# Fitting a nanobody to an acidic helix

How do you grip a helix that sets negative charges right beside greasy side chains? Carboxylates need polar partners if they are to give up their water, while hydrocarbon needs a close nonpolar fit. That is the problem posed by our target, a Gcp-like domain-containing protein from Candidatus Gottesmanbacteria.

Here is the target: MILYLDTAKRDEVKVSLKSAEGQVREKTAERGFSSQALLGVIEDLLGEAGVKISDLKGIEFFRGPGSYTGLKVGATVANTLGWFLKIPVNGQKNKIVLPDYE

And here is the starting nanobody: QVQLVESGGGLVQPGGSLRLSCAASGFTISDYRMGWYRQAPGKQRELVARFLSFGRKYYADSVKGRFTISGDNAKNTVYLQMNSLKPEDTAVYYCNAYEKGSLLFPGDPPYWGQGTQVTVSS

Predicted structure:
Amino acid sequence: MILYLDTAKRDEVKVSLKSAEGQVREKTAERGFSSQALLGVIEDLLGEAGVKISDLKGIEFFRGPGSYTGLKVGATVANTLGWFLKIPVNGQKNKIVLPDYE
Amino acid sequence: QVQLVESGGGLVQPGGSLRLSCAASGFTISDYRMGWYRQAPGKQRELVARFLSFGRKYYADSVKGRFTISGDNAKNTVYLQMNSLKPEDTAVYYCNAYEKGSLLFPGDPPYWGQGTQVTVSS
Repeated sequence: MILYLDTAKRDEVKVSLKSAEGQVREKTAERGFSSQALLGVIEDLLGEAGVKISDLKGIEFFRGPGSYTGLKVGATVANTLGWFLKIPVNGQKNKIVLPDYE
Repeated sequence: QVQLVESGGGLVQPGGSLRLSCAASGFTISDYRMGWYRQAPGKQRELVARFLSFGRKYYADSVKGRFTISGDNAKNTVYLQMNSLKPEDTAVYYCNAYEKGSLLFPGDPPYWGQGTQVTVSS
């Protein structure tokens, strides 16, 4: 299972799960661009899908272009979860992946 | 001493309504994600409704438009209003709570009530 984060827009976040079969479950939240708000939306998605955090094999986040603050939050959460879970972030293990701040 | 006590189950005819209550003690419901599950005979337990982040609510497709989850923080109680009941809604209904953040990070396991039987039959 892969967790995908898109925080490029200032006023919404998108989170989704992709399975080995290519299935996608998606959740969009209209407010909250803090790390705490994004973590809440991720938790909601996992709870709805019945997916354990330990089932994640990787995390991906949209690197840009987009809102500087939004991209920073997405990158921070993705890298923190990847480190905590010992799984790749955007295909990279044991590395901090930065957004494209253009 | 965490406890979840469901009430309001019973026998009802198709098309009828019931309101389930879940009284919580030992914690404040606003610190938790409160929800309702059900388990029909021979089936796996399924999520029916849950409070989500940002004041959003989840409903299973089979109950959307018919069931409403609500809460009363002053009474530390969560409700499930079930309208237009169908025989397929027959199940034991369980109140469930997990602490905010506990699905992402180590924490206490979810709490479960003992369940209340809902039977929809003519």

Every structure and every effect on binding that follows is a computed prediction, with nothing measured. Numbering runs sequentially along each chain, without an antibody scheme.

At the outset, the binder's CDR2 loop lies against target residues G40 and D44, with binder R33 and R56 forming salt bridges to D44. CDR3 offers backbone hydrogen bonds to the target's E43, and framework residue L47 rests against the target's E48. We compare each mutant with the parent sequence, meaning the best design so far. Mutations always refer to the binder.

## CDR2 and the middle of the helix

We begin with S53T, G101F and F105L, and the modelled interface deteriorates. In the parent, S53 lies against the target's G40 and hydrogen bonds to D44 through both backbone and side chain. G101 bonds to the target's E43, and F105 has no steady partner. Threonine's extra methyl may crowd the helix, but the mutant cannot be placed reliably, so we cannot single out a cause.

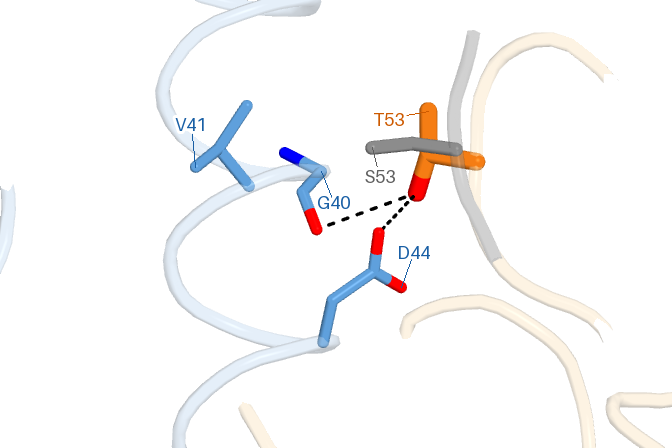
S53T near target G40, V41 and D44, with the old side chain gray, the new one orange and target residues blue. In every panel, a dashed line is a polar contact in that particular model; the description keeps to bonds found in a majority of the models.

Now take F54E alone, which is predicted to stabilize the complex. This CDR2 phenylalanine covers the target's R31, G32, A37 and V41, whereas glutamate only grazes R31 and A37. Lost contact hardly explains a gain. Perhaps an acid suits the neighborhood of R31, though no salt bridge appears. E54 joins the parent sequence.

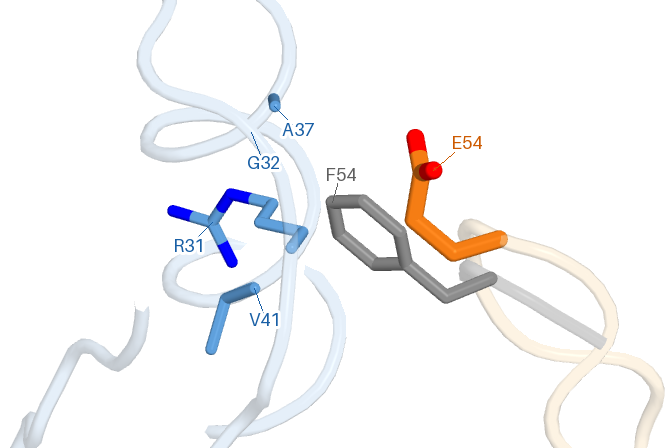
F54E with target R31, G32, A37 and V41.

Together, L52P, S53R and L104F are predicted to destabilize the complex severely. The parent's L52 and S53 meet the target's D44, while L104, in CDR3, lies against L39 and E43. The mutant has no trustworthy placement. Proline constrains the backbone and the other replacements add bulk, so any of them could spoil the fit.

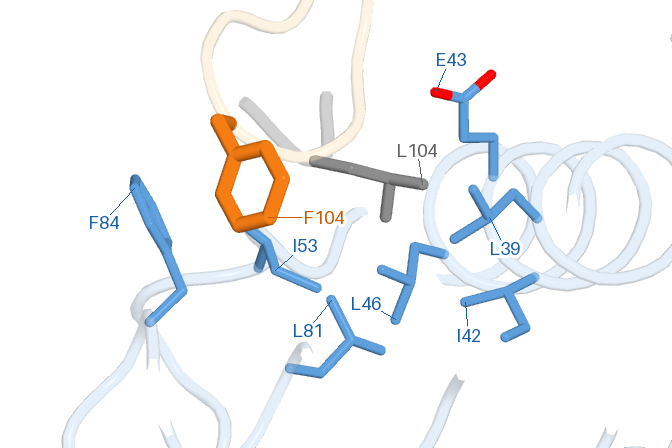
L104F among target L39, I42, E43, L46, I53, L81 and F84.

With S53A, Y58F and L104Q, the modelled interface deteriorates sharply. Alanine lacks the hydroxyl that bonds to the target's D44, and glutamine brings a polar amide toward the target's L39. Position 58, against the target's E48, keeps its ring. The first two changes are plausible culprits, but the geometry is too uncertain to check.

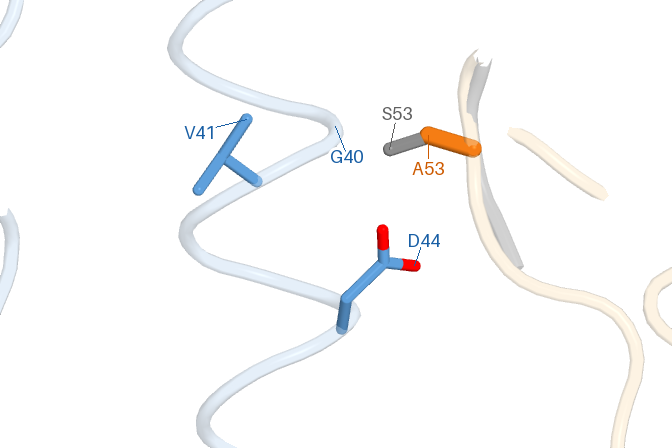
S53A, superimposed on the parent's pose, with target G40, V41 and D44.

Next come S53F, G101N and F105M, for a large predicted destabilization. The target's G40 has no side chain, so a small neighbor can approach closely, and phenylalanine may hold the loop away. Meanwhile, methionine replaces a ring that in this parent rests on the target's L81 and F84. With the pose unresolved, we cannot tell whether position 101 keeps its bond to E43.

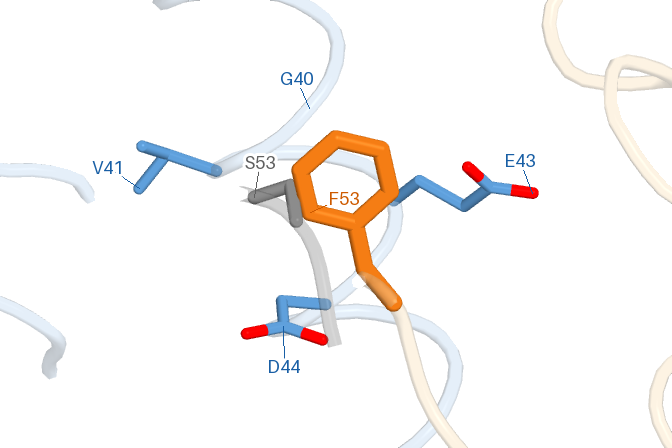
S53F beside target G40, V41, E43 and D44.

## CDR3 and the nonpolar flank

The combination R56Y, L104F and P106Y makes the modelled interface much poorer. In this parent, R56 sits near the target's R31, so tyrosine should remove a repulsion. But larger rings also replace L104, by the target's L39, and P106, by its F84. Crowding is a reasonable guess, although no dependable pose emerges.

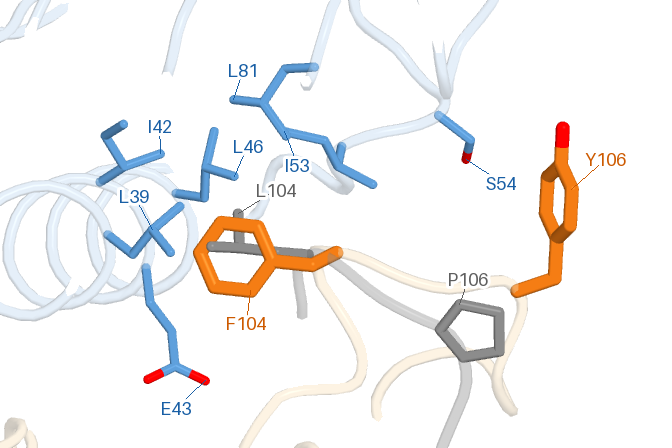
L104F and P106Y with target L39, I42, E43, L46, I53, S54 and L81.

Consider L52G, Y58F and G101F: the modelled interface improves. F101 keeps the backbone bond to the target's E43 and adds contact with Q36 and L39, covering surface that glycine cannot reach. F58 still meets the target's E48, while G52 nearly lets go of D44. The new ring at 101 is the most visible gain, though we cannot divide the credit. All three mutations carry forward.

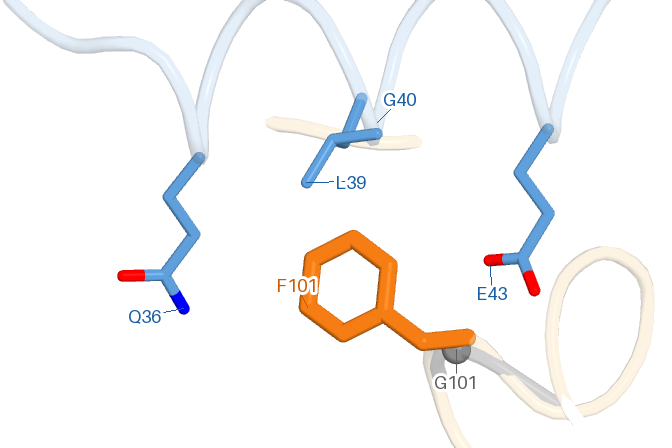
G101F against target Q36, L39, G40 and E43.

From this parent, F58N, L104T and F105L are predicted to destabilize the complex strongly. Each shrinks a side chain in contact with the target: F58 at E48, L104 at L39 and E43, and F105 at L81 and F84. The mutant finds no reliable orientation, possibly because so much nonpolar surface disappears at once.

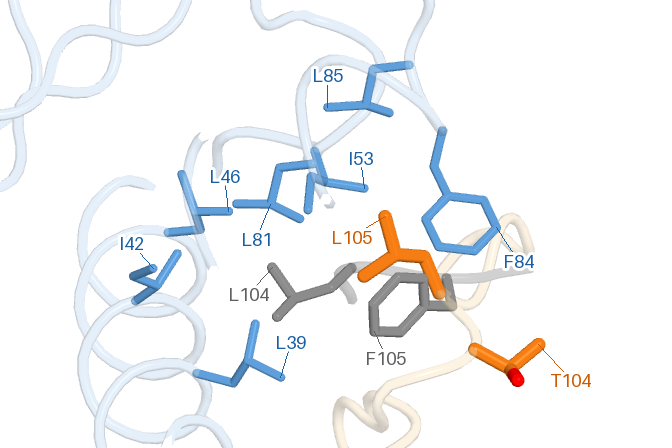
F105L and L104T facing target L39, I42, L46, I53, L81, F84 and L85.

## Around the carboxylates of E43 and D44

For R56H, Y98R and P106W, the prediction is a steep loss of stability. The parent's R56 again forms a salt bridge with the target's D44, Y98 lies against E43, and P106 touches F84. Arginine at 98 might seem a natural partner for E43, but this mutant yields no credible pose in which to look for that pair. Tryptophan's bulk may also interfere.

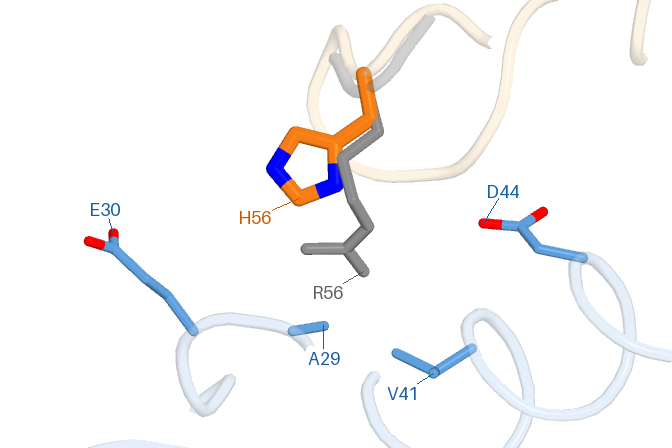
R56H, overlaid on the parent's pose, near target A29, E30, V41 and D44.

When we introduce S53D, Y98D and F101Y, the modelled interface deteriorates greatly. D53 keeps its contact with the target's G40 and its backbone bond to D44, but loses the side-chain bond. D98 leaves E43, Y101 leaves Q36, and binder L103 loses its backbone bond to E43. New contacts, binder R33 to target E43 and binder L104 to target I42, do not compensate. Adding acids beside an acidic helix probably contributes.

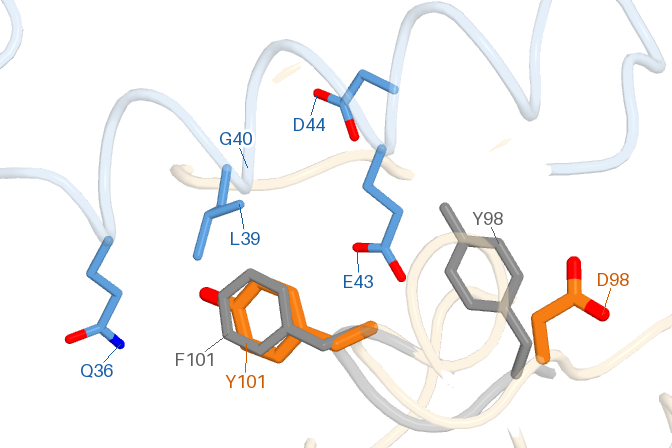
F101Y and Y98D with target Q36, L39, G40, E43 and D44.

S53T, R56S and F58Y together bring a large predicted destabilization. They add a methyl near the target's G40, remove a salt bridge to D44 and restore a hydroxyl near E48. The binder's position becomes uncertain. Suspicion falls on threonine, present in an earlier setback too, but it is never tested alone.

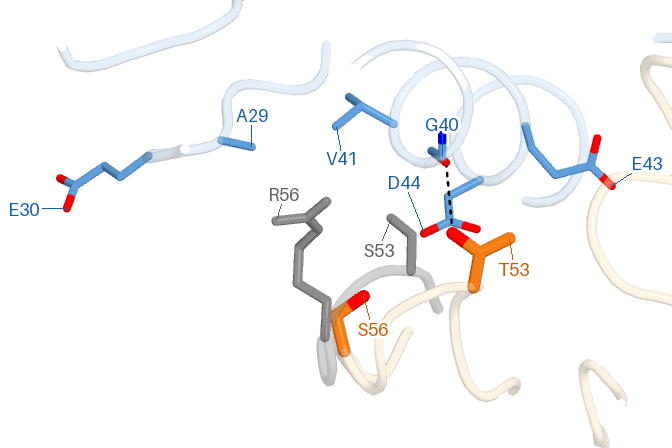
S53T and R56S near target A29, E30, G40, V41, E43 and D44.

What about R56S by itself? The modelled interface is essentially unchanged. The salt bridge to the target's D44 gives way to a faint contact, so that ion pair seems to contribute little, perhaps because water competes for it. This mutation alone therefore does not account for the previous loss. The parent keeps R56.

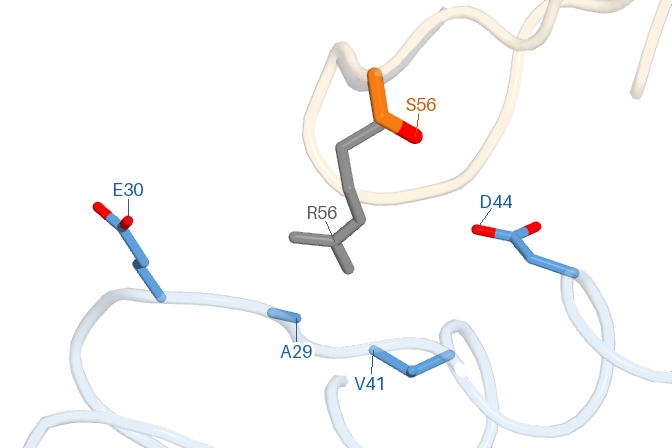
R56S with target A29, E30, V41 and D44.

Combining F58L, Y98W and F101Y is predicted to destabilize the complex substantially. L58 meets the target's D44 instead of E48, and W98 has no lasting contact. Y101 retains the parent's partners and lies more fully against E43. Binder R33 gains a salt bridge to E43, and S53 a hydrogen bond to the backbone of G40. These additions may simply reflect a shifted, poorer fit.

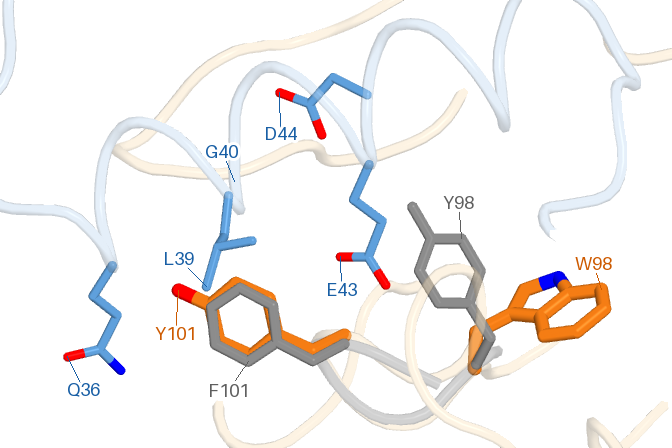
F101Y and Y98W beside target Q36, L39, G40, E43 and D44.

With G52L, S102D and F105L, the modelled interface falls far behind the parent's. S102 offers its backbone to the target's E43, so aspartate here could repel the very group the loop holds. The other mutations restore bulk near D44 and remove the ring from L81 and F84. Lacking a firm pose, we cannot separate these effects.

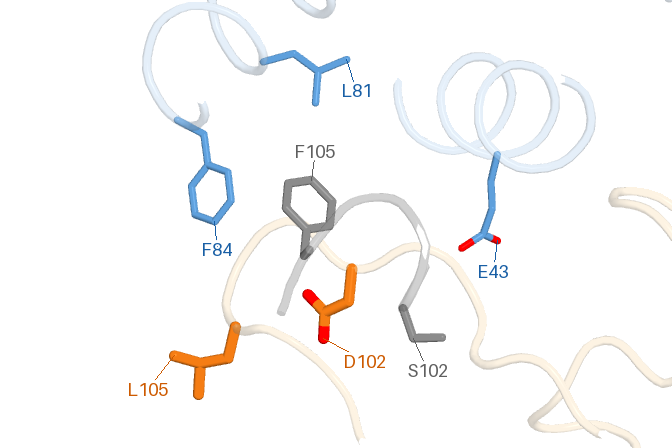
F105L and S102D, placed on the parent's pose, with target E43, L81 and F84.

The single mutation L103E is predicted to destabilize the complex severely. L103 both lies against the target's E43 and bonds to it through the backbone. Glutamate could in principle make the same backbone bond, yet no convincing pose remains. The likely trouble is a negative charge replacing hydrocarbon right beside E43.

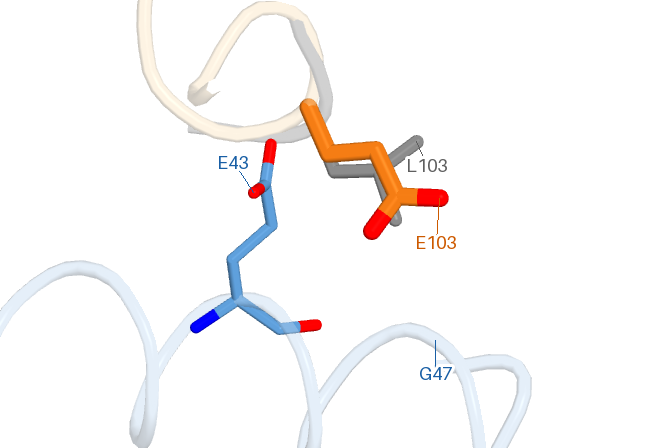
L103E near target E43 and G47.

## The loop backbones at either side of the site

Under G52P alone, the modelled interface deteriorates markedly. Like glycine, proline only brushes the target's D44, but the surroundings shift. Binder R56 loses its salt bridge to D44, while R33 pairs with target E43, S53 bonds to the backbone of G40, and E54 touches V41. Since the R56 bridge appears dispensable, these contacts explain little. Proline may distort the backbone that presents S53.

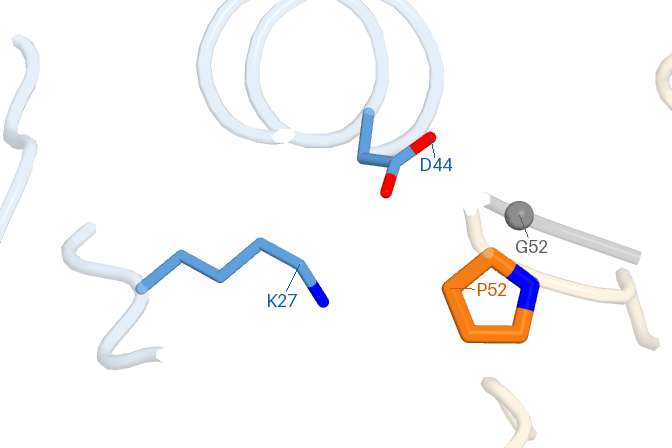
G52P with target K27 and D44.

G52L, R56K and P106G give a large predicted drop in stability. Lysine preserves the charge near the target's D44, glycine gives up proline's contact with F84, and leucine refills position 52. No placement is reliable. Both mutants restoring L52 fare badly, but each carries other mutations, and the starting design accommodates leucine there.

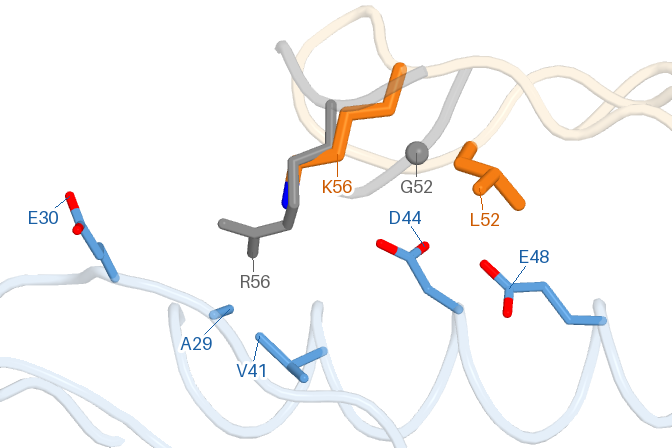
R56K and G52L near target A29, E30, V41, D44 and E48.

Now take R56S, L104I and P106G, which are predicted to stabilize the complex. I104 keeps leucine's contacts with the target's L39 and E43 and also reaches I42 and I53. S56 scarcely meets D44, and G106 has no steady partner. Because R56S alone is neutral, the gain plausibly comes from CDR3: isoleucine's branching may fit the nonpolar patch better, and glycine may let the loop settle. All three mutations are kept.

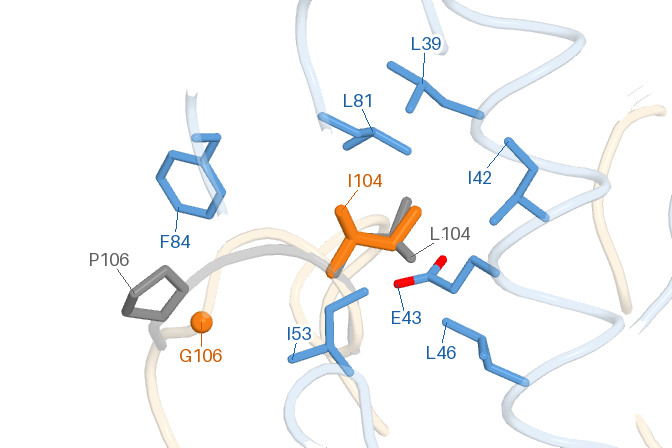
L104I and P106G with target L39, I42, E43, L46, I53, L81 and F84.

## The interface as a whole

That mutant is the best design overall, with a confidently modelled interface and a large predicted improvement over the start. It carries L52G, F54E, R56S, Y58F, G101F, L104I and P106G.

Its sequence is: QVQLVESGGGLVQPGGSLRLSCAASGFTISDYRMGWYRQAPGKQRELVARFGSEGSKFYADSVKGRFTISGDNAKNTVYLQMNSLKPEDTAVYYCNAYEKFSLIFGGDPPYWGQGTQVTVSS

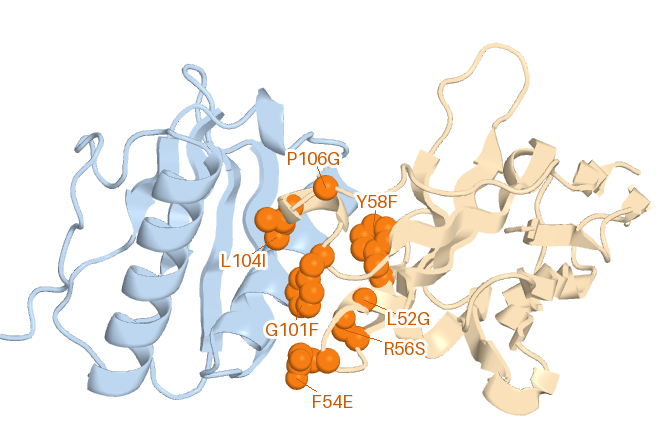
The final complex, with the target pale blue, the binder pale orange and side chains that differ from the start as orange spheres.

So what does this target want? The predictions favor holding its acids with neutral hydrogen bonds: the binder backbone at 101 to 103 for E43, and a small serine at 53 for D44, close against G40. Every mutant replacing that serine fares worse, though always alongside other mutations. Extra salt bridges bring no evident advantage.

Around those bonds, the predictions favor well-fitted, largely nonpolar side chains. Binder F101 covers target Q36 and L39, I104 reaches L39, I42 and I53, and F105 meets L39, L81 and F84. Binder Y98 and L103 flank E43, while L47 and F58 rest against E48. At the margins, glutamate is preferred to phenylalanine at 54, serine suffices at 56, and glycine is accommodated at 52 and 106.

The clearest things to avoid are glutamate at 103 and proline at 52. With less certainty, the predictions also discourage acids at 53, 98 or 102, aromatic or polar replacements at 104, large rings at 106, and giving up the rings at 58, 98 or 105.